Target, a KTSC domain-containing protein from Treponema: MTRDEFKVLVEVRRSFDFNLLGKTWMLNVERTSDGGTEILFGEQYSVPEHYENFTHLMADARVGNKFLREALTDIQ

Starting antibody Fv, with heavy (HC) and light (LC) chains each numbered sequentially: VH: DVQLQESGPSLVKPSQTLSLTCSVTGDSIGIDFWSWIRKFPGNRLEYMGYVYDDDDHYYNPSLKSRISITRDTSKNQYYLDLNSVTTEDTATYYCANLDGKYWGQGTLVTVSA VL: DIVLTQSPATLSVTPGNSVSLSCRASQSIQENLHWYQQKSHESPRLLIKFADTLESGIPSRFSGSGSGTDFTLSINSVETEDFGMYFCQQQSYLQVTFGGGTKLEIK

Predicted starting complex, target first:
Amino acid sequence: MTRDEFKVLVEVRRSFDFNLLGKTWMLNVERTSDGGTEILFGEQYSVPEHYENFTHLMADARVGNKFLREALTDIQ
Amino acid sequence: DVQLQESGPSLVKPSQTLSLTCSVTGDSIGIDFWSWIRKFPGNRLEYMGYVYDDDDHYYNPSLKSRISITRDTSKNQYYLDLNSVTTEDTATYYCANLDGKYWGQGTLVTVSA
Amino acid sequence: DIVLTQSPATLSVTPGNSVSLSCRASQSIQENLHWYQQKSHESPRLLIKFADTLESGIPSRFSGSGSGTDFTLSINSVETEDFGMYFCQQQSYLQVTFGGGTKLEIK
């Protein structure tokens, strides 16, 4: 899927998993103590990483030896 | 096949604004980290910044409020504006994406009185 | 801000010999260090992502290592086409930085 499509998916679903590069990945949008939101992302059964927003997720999130932003077309 | 091409003036006077365009062909300019990089005459590279979408950007602190990077999806272009240039802004300017997959060929801009 | 310090500034080598180029970060960046090559009159070319992952189409004589603050690009048996500038780059949300570069030149 495209980055635009993935952004919409995150906004609409807010909590989902997907298969990518032979693994299952989990994404959750959670509330922060100050009333904002953040994105938790990581491999299933691992401690997730925290991202302030979608732009931060796309800038930094890694799936194996690729950025998540580079691998979106491979999502199952 | 995505291609990037820089365009703009090759000569700018000190105190003016340097304005460059990056034209993207072969695909639509979607949400990506659309970047400007420059190479100085000493072969030093400087990452100038990116625009991600219309409101999200990053600018190198060394450029502070002098820099603006914007995009126009209807023209499939993004832009660099660098205000109040000096001779130290003489460089080859590149457009690229943050992944390093797509690069323009570069355009030399000379700042001279 | 994260500062990347590359050494040496210039490295003279006879083709066929092997070399190592250093990049040091001012604070830990984990594996978020990437290597670029720039030959004369060309745009930069990505060689290595995440310290050690070779990009598709890059010759296997290039390799990378390191984590945290100390990173190395190695070139086994330098070829004449390898001469030029080498830059390390760190990228993260709201901070992207190149190192000062190492010039690889013929001895």
């Amino acid at each position: 899927m495209t980055r635009d499509e993935f952004k919409v998916l995150v906004e609409v679903r807010r909590s989902f998993d997907f298969n990518l590069l032979g693994k299952t990945w989990m994404l959750n949008v959670e509330r922060t103590s100050d009333g904002g939101t953040e994105i938790l992302f990581g491999e299933q059964y691992s401690v997730p990483e925290h991202y302030e927003n979608f732009t931060h997720l796309m800038a930094d999130a890694r799936v194996g030896n690729k950025f998540l932003r580079e691998a979106l077309t491979d999502i199952q | 096949d995505v291609q990037l091409q820089e365009s703009g003036p090759s000569l700018v006077k000190p105190s003016q604004t340097l304005s460059l365009t990056c034209s993207v062909t072969g695909d639509s300019i979607g949400i990506d980290f659309w970047s400007w990089i420059r190479k100085f005459p000493g072969n030093r590279l400087e990452y100038m910044g990116y625009v991600y979408d219309d409101d999200d950007h990053y600018y190198n602190p060394s450029l502070k409020s002098r820099i603006s990077i914007t995009r126009d999806t209807s023209k499939n272009q993004y832009y660099l504006d660098l205000n109040s240039v000096t001779t130290e802004d003489t460089a080859t300017y590149y457009c690229a994406n943050l992944d390093g997959k797509y690069w323009g060929q570069g355009t030399l801009v000379t700042v001279s009185a | 801000d994260i500062v990347l310090t590359q050494s040496p500034a210039t490295l003279s080598v006879t083709p066929g010999n092997s070399v190592s180029l250093s990049c040091r970060a001012s604070q830990s960046i984990q594996e978020n260090l990437h290597w670029y090559q720039q030959k004369s009159h060309e745009s930069p070319r990505l060689l290595i992502k995440f310290a050690d992952t070779l990009e598709s189409g890059i010759p296997s004589r290039f390799s990378g290592s390191g984590s945290g603050t100390d990173f190395t690009l190695s070139i086994n048996s330098v070829e004449t086409e390898d001469f030029g500038m080498y830059f390390c780059q760190q990228q993260s949300y709201l901070q992207v930085t190149f190192g000062g570069g190492t010039k690889l030149e013929i001895k």

All structures and mutation effects described here come from computational prediction, not from measurement.

What does HC p.Asp32Gly/HC p.Leu98Phe/LC p.Tyr93Gly do to the starting design, our initial reference? HC Asp32 forms a salt bridge with target Arg3, and HC Leu98 grazes target Arg69. LC Tyr93, in CDR-L3, lies against target Thr55, His56 and Ala59, with a hydrogen bond to Asn53 and a backbone hydrogen bond to Asp60.

Prediction: The variant binds far more weakly in the model, with no reliable placement on the target. The glycines remove contacting side chains and may loosen their loops, but no single mutation can be blamed.

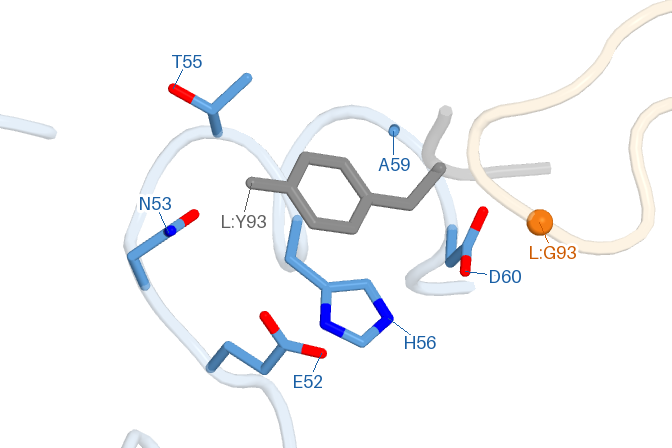
LC p.Tyr93Gly overlaid on the reference pose, with the old side chain gray, the new residue orange and target residues, including Asn53 and His56, blue. Each close-up shows one of several predicted models, with close polar atoms joined by dashes; some don't hold up in repeat predictions, and the text doesn't count them.

What if the combination is HC p.Asp99Ala/LC p.Glu31Asp/LC p.Tyr93Gly? HC Asp99, in CDR-H3, pairs with target Arg3 and Arg69 but sits near the like-charged Glu70. LC Glu31, in CDR-L1, pairs with target Arg62, and LC Tyr93 covers the patch around target His56.

Prediction: The modelled interface again deteriorates sharply, leaving no dependable pose. Losing LC Tyr93 is the shared suspect, although lost salt bridges may contribute.

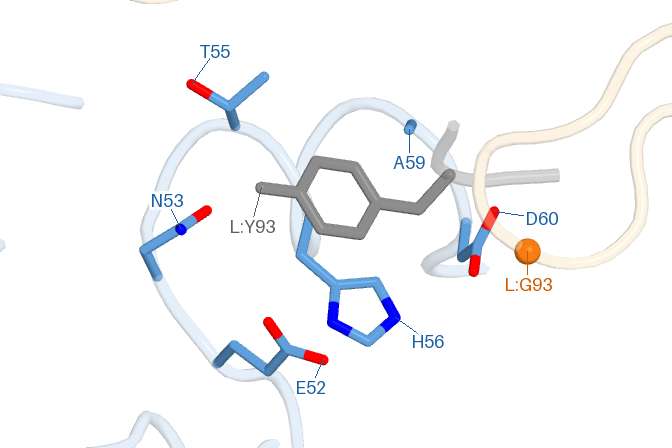
LC p.Tyr93Gly superimposed on the reference pose beside target Asn53, Thr55, His56 and Asp60.

How does HC p.Asp32Glu/LC p.Glu31Lys/LC p.Thr53Val fare? The original acids pair with target Arg3 and Arg62, respectively, while LC Thr53, in CDR-L2, rests against target Asn65.

Prediction: This is a better predicted binder and becomes the reference. HC Glu32 keeps its salt bridge, LC Val53 still meets target Asn65, and LC Lys31 only brushes target Arg62, suggesting that this charge pair is dispensable. HC Asp54 gains a salt bridge to target Lys7, while HC Ile31 leaves target Asp4 and LC Gln91 leaves target Phe67. These contacts do not clearly explain the gain.

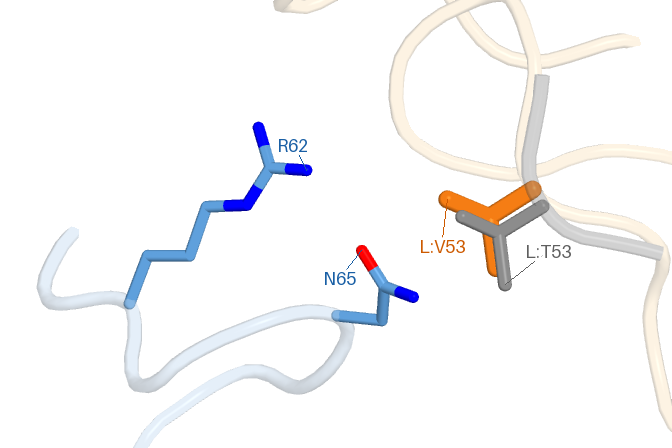
LC p.Thr53Val beside target Arg62 and Asn65.

What follows from HC p.Ile31Leu/HC p.Tyr52Arg/LC p.Phe50Asp? HC Ile31, in CDR-H1, touches target Arg3, and HC Tyr52, in CDR-H2, covers target Phe54, Thr55 and Met58. LC Phe50, in CDR-L2, spans target Arg62, Asn65, Lys66 and Phe67.

Prediction: The mutations are predicted to destabilize the complex severely, and its arrangement becomes uncertain. Replacing aromatic rings with charges probably sacrifices packing and makes these surfaces costlier to bury.

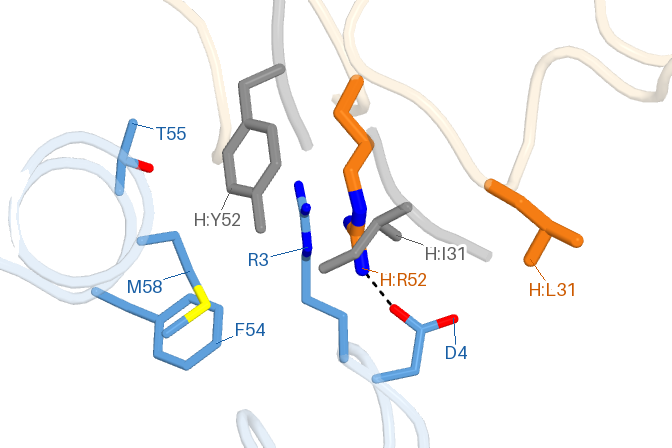
HC p.Ile31Leu/HC p.Tyr52Arg near target Arg3, Phe54, Thr55 and Met58.

How does the complex respond to HC p.Ile31Ser/LC p.Tyr93Asn/LC p.Val96Phe? HC Ile31 meets target Arg3, LC Tyr93 covers target Thr55, His56 and Ala59, and LC Val96, in CDR-L3, makes no consistent contact.

Prediction: The variant is a much poorer predicted binder, without a trustworthy pose. Small polar residues may provide too little packing, and the added phenylalanine could crowd its loop.

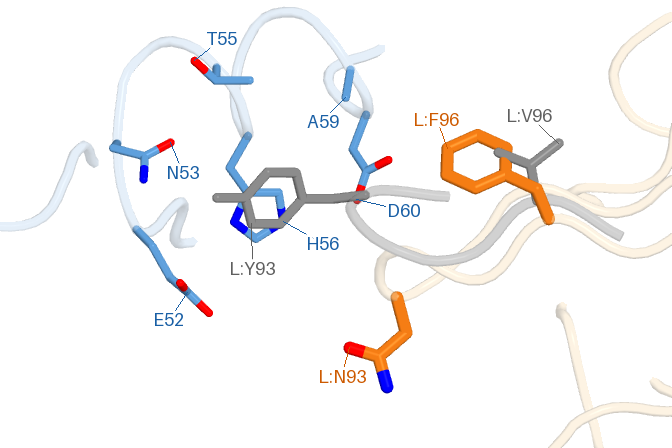
LC p.Tyr93Asn/LC p.Val96Phe overlaid on the reference pose near target Thr55, His56 and Ala59.

What is the effect of HC p.Tyr52Ser/HC p.Asp99Ser/LC p.Lys31Ser? HC Tyr52 lies on target Phe54, Thr55 and Met58. HC Asp99 bridges target Arg3 and Arg69 beside Glu70, and LC Lys31 skims target Arg62.

Prediction: The modelled interface improves, and all three serines enter the reference. HC Ser99 hydrogen-bonds to target Arg69 and Glu70, plausibly relieving charge repulsion, while the other serines make only marginal contact. HC Ile31 now reaches target Phe54, Met58 and Leu72, perhaps using room freed by the tyrosine. The gain comes despite lost links from HC Asp53, LC Lys49 and LC Gln91 to target Lys7, Glu70 and Arg69, respectively, and cannot be assigned to one mutation.

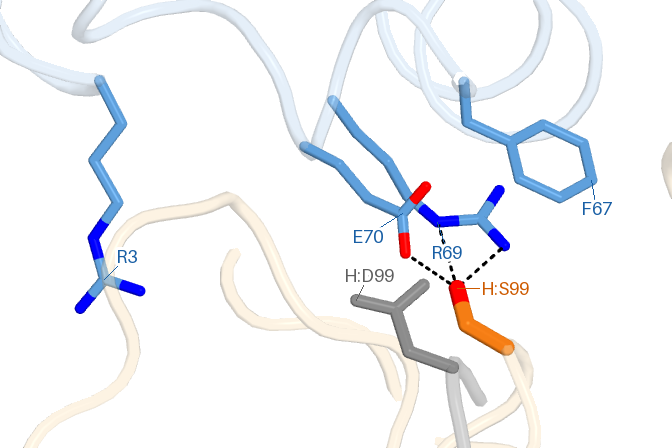
HC p.Asp99Ser among target Arg3, Phe67, Arg69 and Glu70.

Where does LC p.Ser31Glu/LC p.Val53Ile/LC p.Tyr93Arg lead? LC Ser31 grazes target Arg62, LC Val53 meets target Asn65, and LC Tyr93 retains its contacts around target Asn53 and His56.

Prediction: This variant is predicted to bind far more weakly. LC Glu31 and LC Ile53 make the same contacts as their predecessors, but LC Arg93 keeps only the backbone bond to target Asp60. Loss of the tyrosine's packing and hydrogen bond is the likeliest cause, even though LC Leu94 now touches target His56.

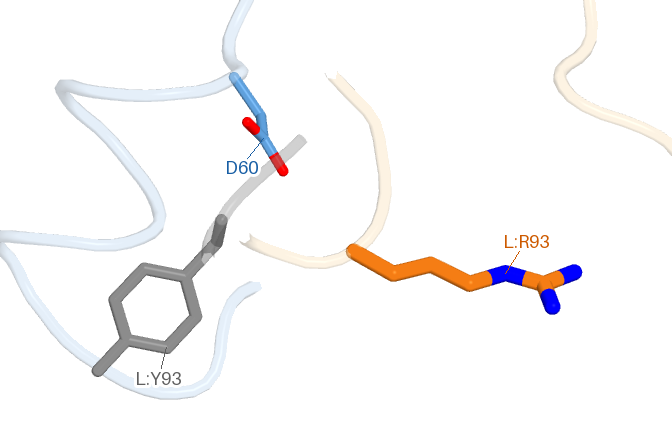
LC p.Tyr93Arg beside target Asp60, with the reference binder overlaid on the new pose.

What happens with HC p.Ile31Leu/HC p.Phe33Asn/LC p.Val53Leu? HC Ile31 nestles among target Arg3, Phe54, Met58 and Leu72 and bonds backbone to backbone with Arg69. HC Phe33, also in CDR-H1, contacts target Thr55, Met58, Ala59 and Arg69, while LC Val53 meets target Asn65.

Prediction: The modelled interface deteriorates greatly, and no clear binding mode emerges. Asparagine probably cannot replace the ring's broad nonpolar surface, and the leucines may fit differently too.

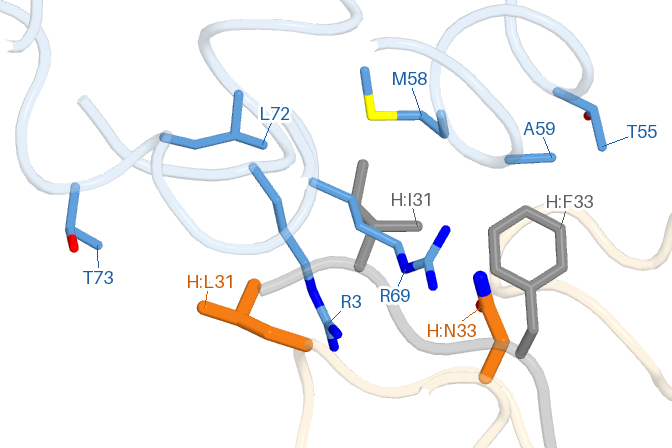
HC p.Ile31Leu/HC p.Phe33Asn overlaid on the reference pose near target Met58, Ala59, Arg69 and Leu72.

How does HC p.Ser52Leu/LC p.Lys49Gln/LC p.Ser92His compare? HC Ser52, framework residue LC Lys49 and CDR-L3 residue LC Ser92 only brush target Thr55, Asn65 and Asp60, respectively.

Prediction: It is a far poorer predicted binder, with a shifted pose. HC Leu52 reaches target Arg3 and Met58, LC Gln49 meets target Phe67, and LC His92 stays peripheral. New salt bridges form, but HC Phe33 leaves target Thr55, LC Tyr93 loses its bond to target Asn53, and HC Asp53 approaches the like-charged target Asp4. The added contacts seem to come at the expense of better ones.

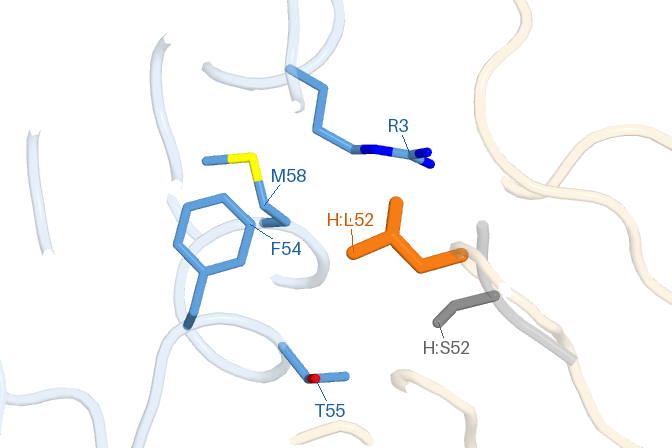
HC p.Ser52Leu beside target Arg3, Phe54, Thr55 and Met58.

What comes of HC p.Phe33Lys/LC p.Phe50Asn/LC p.Tyr93His? The original rings cover the patches around target Met58, Phe67 and His56, respectively.

Prediction: The set is predicted to destabilize the complex strongly, and the binder cannot be placed reliably. More polar replacements probably give up too much nonpolar packing at once.

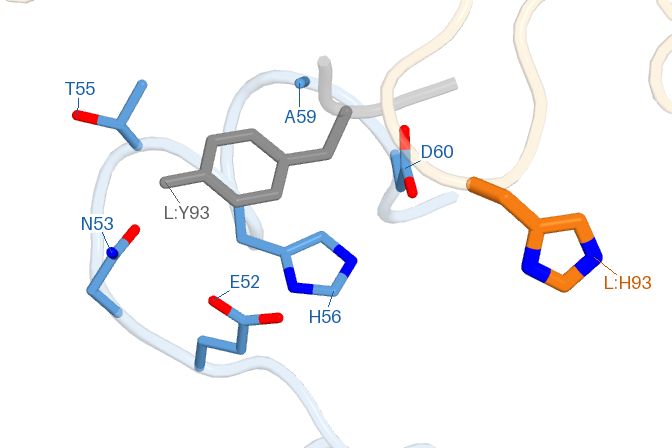
LC p.Tyr93His superimposed on the reference pose near target Asn53, Thr55 and His56.

What does HC p.Asp56Ser/LC p.Lys49Ala/LC p.Ser92Gln do? HC Asp56, in CDR-H2, touches and hydrogen-bonds to target Thr55. LC Lys49 and LC Ser92 skim target Asn65 and Asp60.

Prediction: Predicted binding is essentially unchanged, so the reference stays. HC Ser56 preserves the contacts with target Thr55, suggesting that charge is unnecessary there, while LC Ala49 and LC Gln92 make little or no contact. HC Asp54 switches from target Lys7 to Thr55, and HC Lys101 pairs with target Glu70.

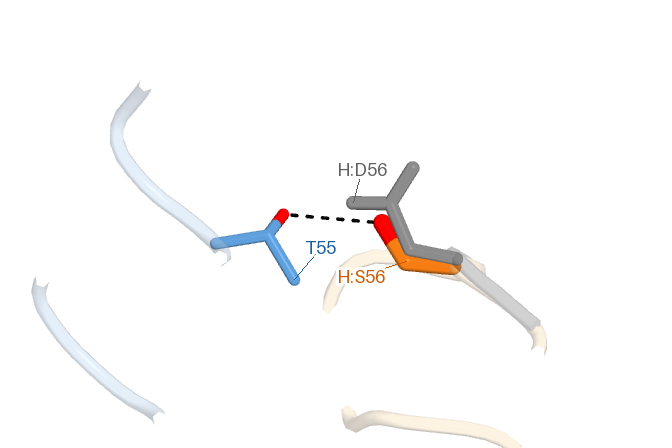
HC p.Asp56Ser next to target Thr55.

How does HC p.Ile29Phe/HC p.Glu32Asp/LC p.Phe50Ile perform? In CDR-H1, HC Ile29 and HC Glu32 graze target Thr73 and Arg3. LC Phe50 lies across target Arg62, Asn65, Lys66 and Phe67.

Prediction: The variant is predicted to bind much more weakly and lacks a dependable pose. Branched isoleucine may be a poor substitute for a flat ring, though extra bulk at HC position 29 could also distort its loop.

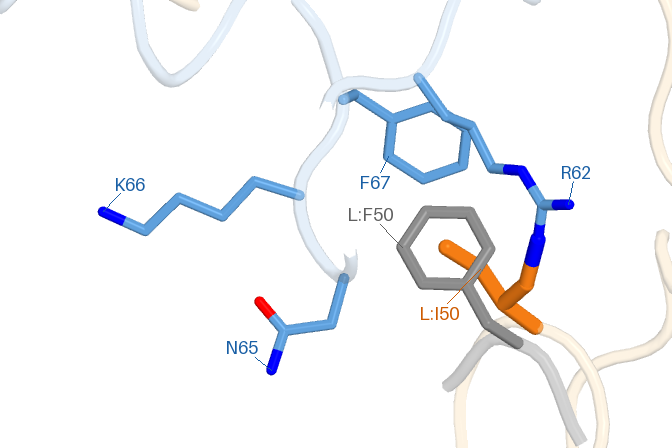
LC p.Phe50Ile against target Arg62, Asn65, Lys66 and Phe67.

What results from HC p.Phe33Glu/HC p.Ser99Asn/LC p.Val53Leu? HC Phe33 rests on the patch around target Met58 and Ala59, HC Ser99 bonds to target Arg69 and Glu70, and LC Val53 touches target Asn65.

Prediction: The modelled interface deteriorates severely, leaving the new contacts unresolved. A carboxylate in place of HC Phe33 probably suits this partly nonpolar patch badly, although the other mutations may share responsibility.

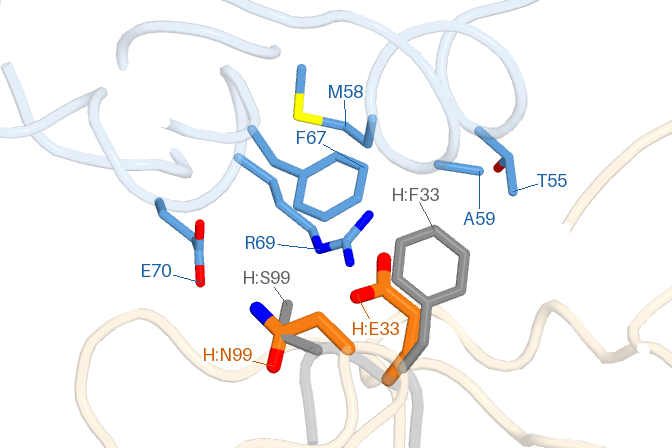
HC p.Phe33Glu/HC p.Ser99Asn overlaid on the reference pose near target Met58, Ala59, Arg69 and Glu70.

What about HC p.Asp54Phe/HC p.Leu98Gln/LC p.Phe50Tyr? HC Asp54, in CDR-H2, forms a salt bridge with target Lys7. HC Leu98, in CDR-H3, brushes target Arg69, and LC Phe50 covers the patch around target Phe67.

Prediction: This is a much poorer predicted binder, with no convincing placement. The lost salt bridge, an altered CDR-H3 base or a poorly accommodated hydroxyl could each be responsible.

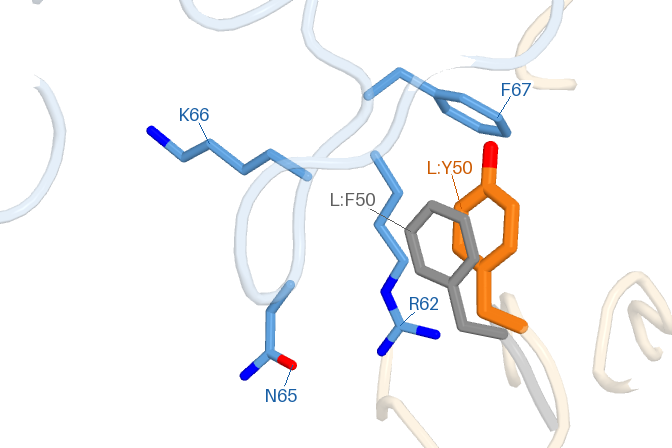
LC p.Phe50Tyr superimposed on the reference pose beside target Arg62, Asn65, Lys66 and Phe67.

How does the interface respond to HC p.Ile31Glu/HC p.Ser99Met/LC p.Lys49Arg? HC Ile31 sits against target Phe54, Met58 and Leu72, HC Ser99 bonds to target Arg69 and Glu70, and LC Lys49 grazes target Asn65.

Prediction: The mutations are predicted to destabilize the complex greatly. HC Glu31 only skims target Thr2 and Arg3, and HC Met99 trades the hydrogen bonds for contact with target Phe67. Salt bridges from LC Arg49 to target Glu70 and HC Glu32 to target Arg69 apparently cannot repay those bonds and the lost hydrophobic packing.

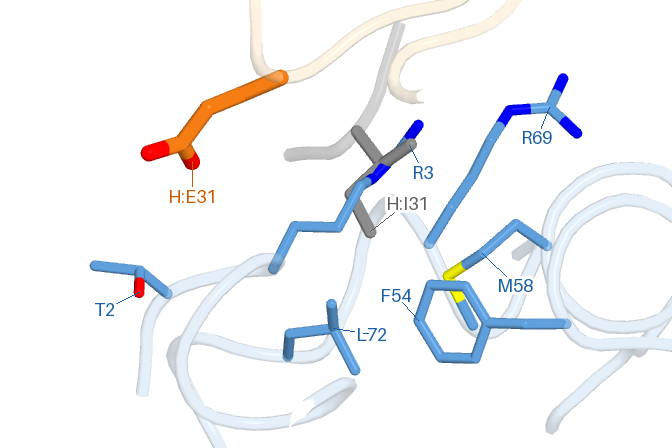
HC p.Ile31Glu with target Thr2, Arg3, Phe54, Met58 and Leu72.

What is the outcome of HC p.Asp56Glu/LC p.Val53Asn/LC p.Tyr93Phe? HC Asp56 bonds to target Thr55, LC Val53 meets target Asn65, and LC Tyr93 bonds to target Asn53 while covering Thr55, His56 and Ala59.

Prediction: The variant is predicted to bind more weakly, despite new polar contacts elsewhere. HC Glu56 touches target Thr55 without bonding, and LC Asn53 still meets target Asn65. LC Phe93 stays on target Thr55 and His56 but loses Asn53 and Ala59. The decline is milder than in other variants replacing this tyrosine, suggesting that the ring does much of the work and the hydroxyl adds to it.

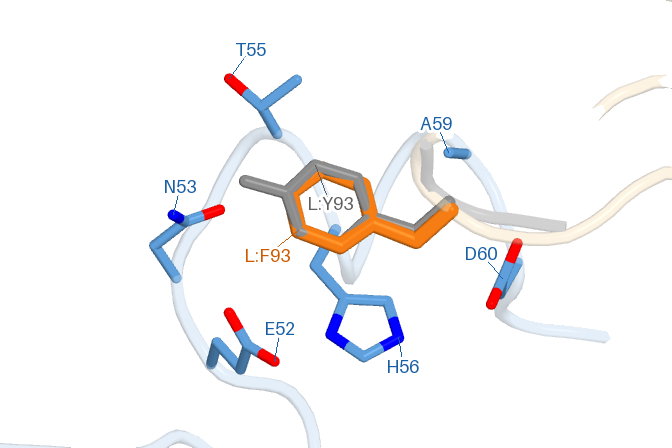
LC p.Tyr93Phe beside target Asn53, Thr55, His56 and Ala59.

The best design overall carries HC p.Asp32Glu/HC p.Tyr52Ser/HC p.Asp99Ser/LC p.Glu31Ser/LC p.Thr53Val. It is a far better predicted binder than the start, with an interface modelled at moderate confidence.

Its sequence: VH: DVQLQESGPSLVKPSQTLSLTCSVTGDSIGIEFWSWIRKFPGNRLEYMGYVSDDDDHYYNPSLKSRISITRDTSKNQYYLDLNSVTTEDTATYYCANLSGKYWGQGTLVTVSA VL: DIVLTQSPATLSVTPGNSVSLSCRASQSIQSNLHWYQQKSHESPRLLIKFADVLESGIPSRFSGSGSGTDFTLSINSVETEDFGMYFCQQQSYLQVTFGGGTKLEIK

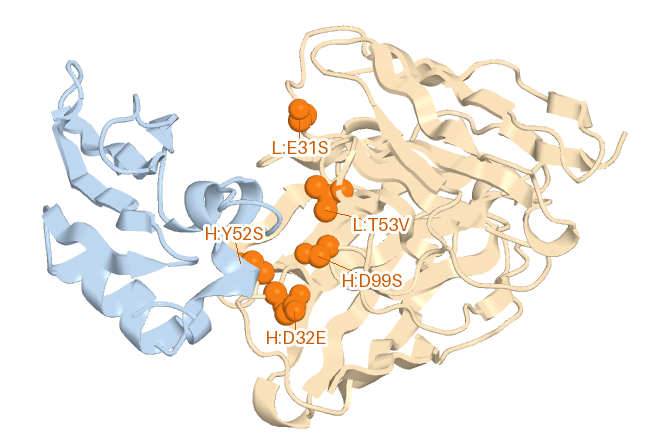
The whole final complex, with the target pale blue, the binder pale orange and side chains that differ from the start as orange spheres.

Against this target, the predictions favor an aromatic and aliphatic core. That means HC Phe33 against target Thr55, Met58, Ala59 and Arg69, HC Ile31 against target Phe54, Met58 and Leu72, and LC Phe50 across target Arg62 and Asn65 to Phe67. LC Tyr93 supplies both a ring for target His56 and a hydrogen bond for target Asn53.

Around that core, they favor a small neutral hydrogen-bonding residue at HC 99 for target Arg69 and Glu70, a small residue at HC 52, and a short polar one at HC 56. Acids at HC 53 and HC 54 complement target Arg3 and Lys7, while salt bridges from LC 31 and LC 49 appear optional. Because the mutations come in groups, these preferences are inferences. The predictions argue most consistently against putting small, polar or charged residues in the core positions, even when new salt bridges form elsewhere.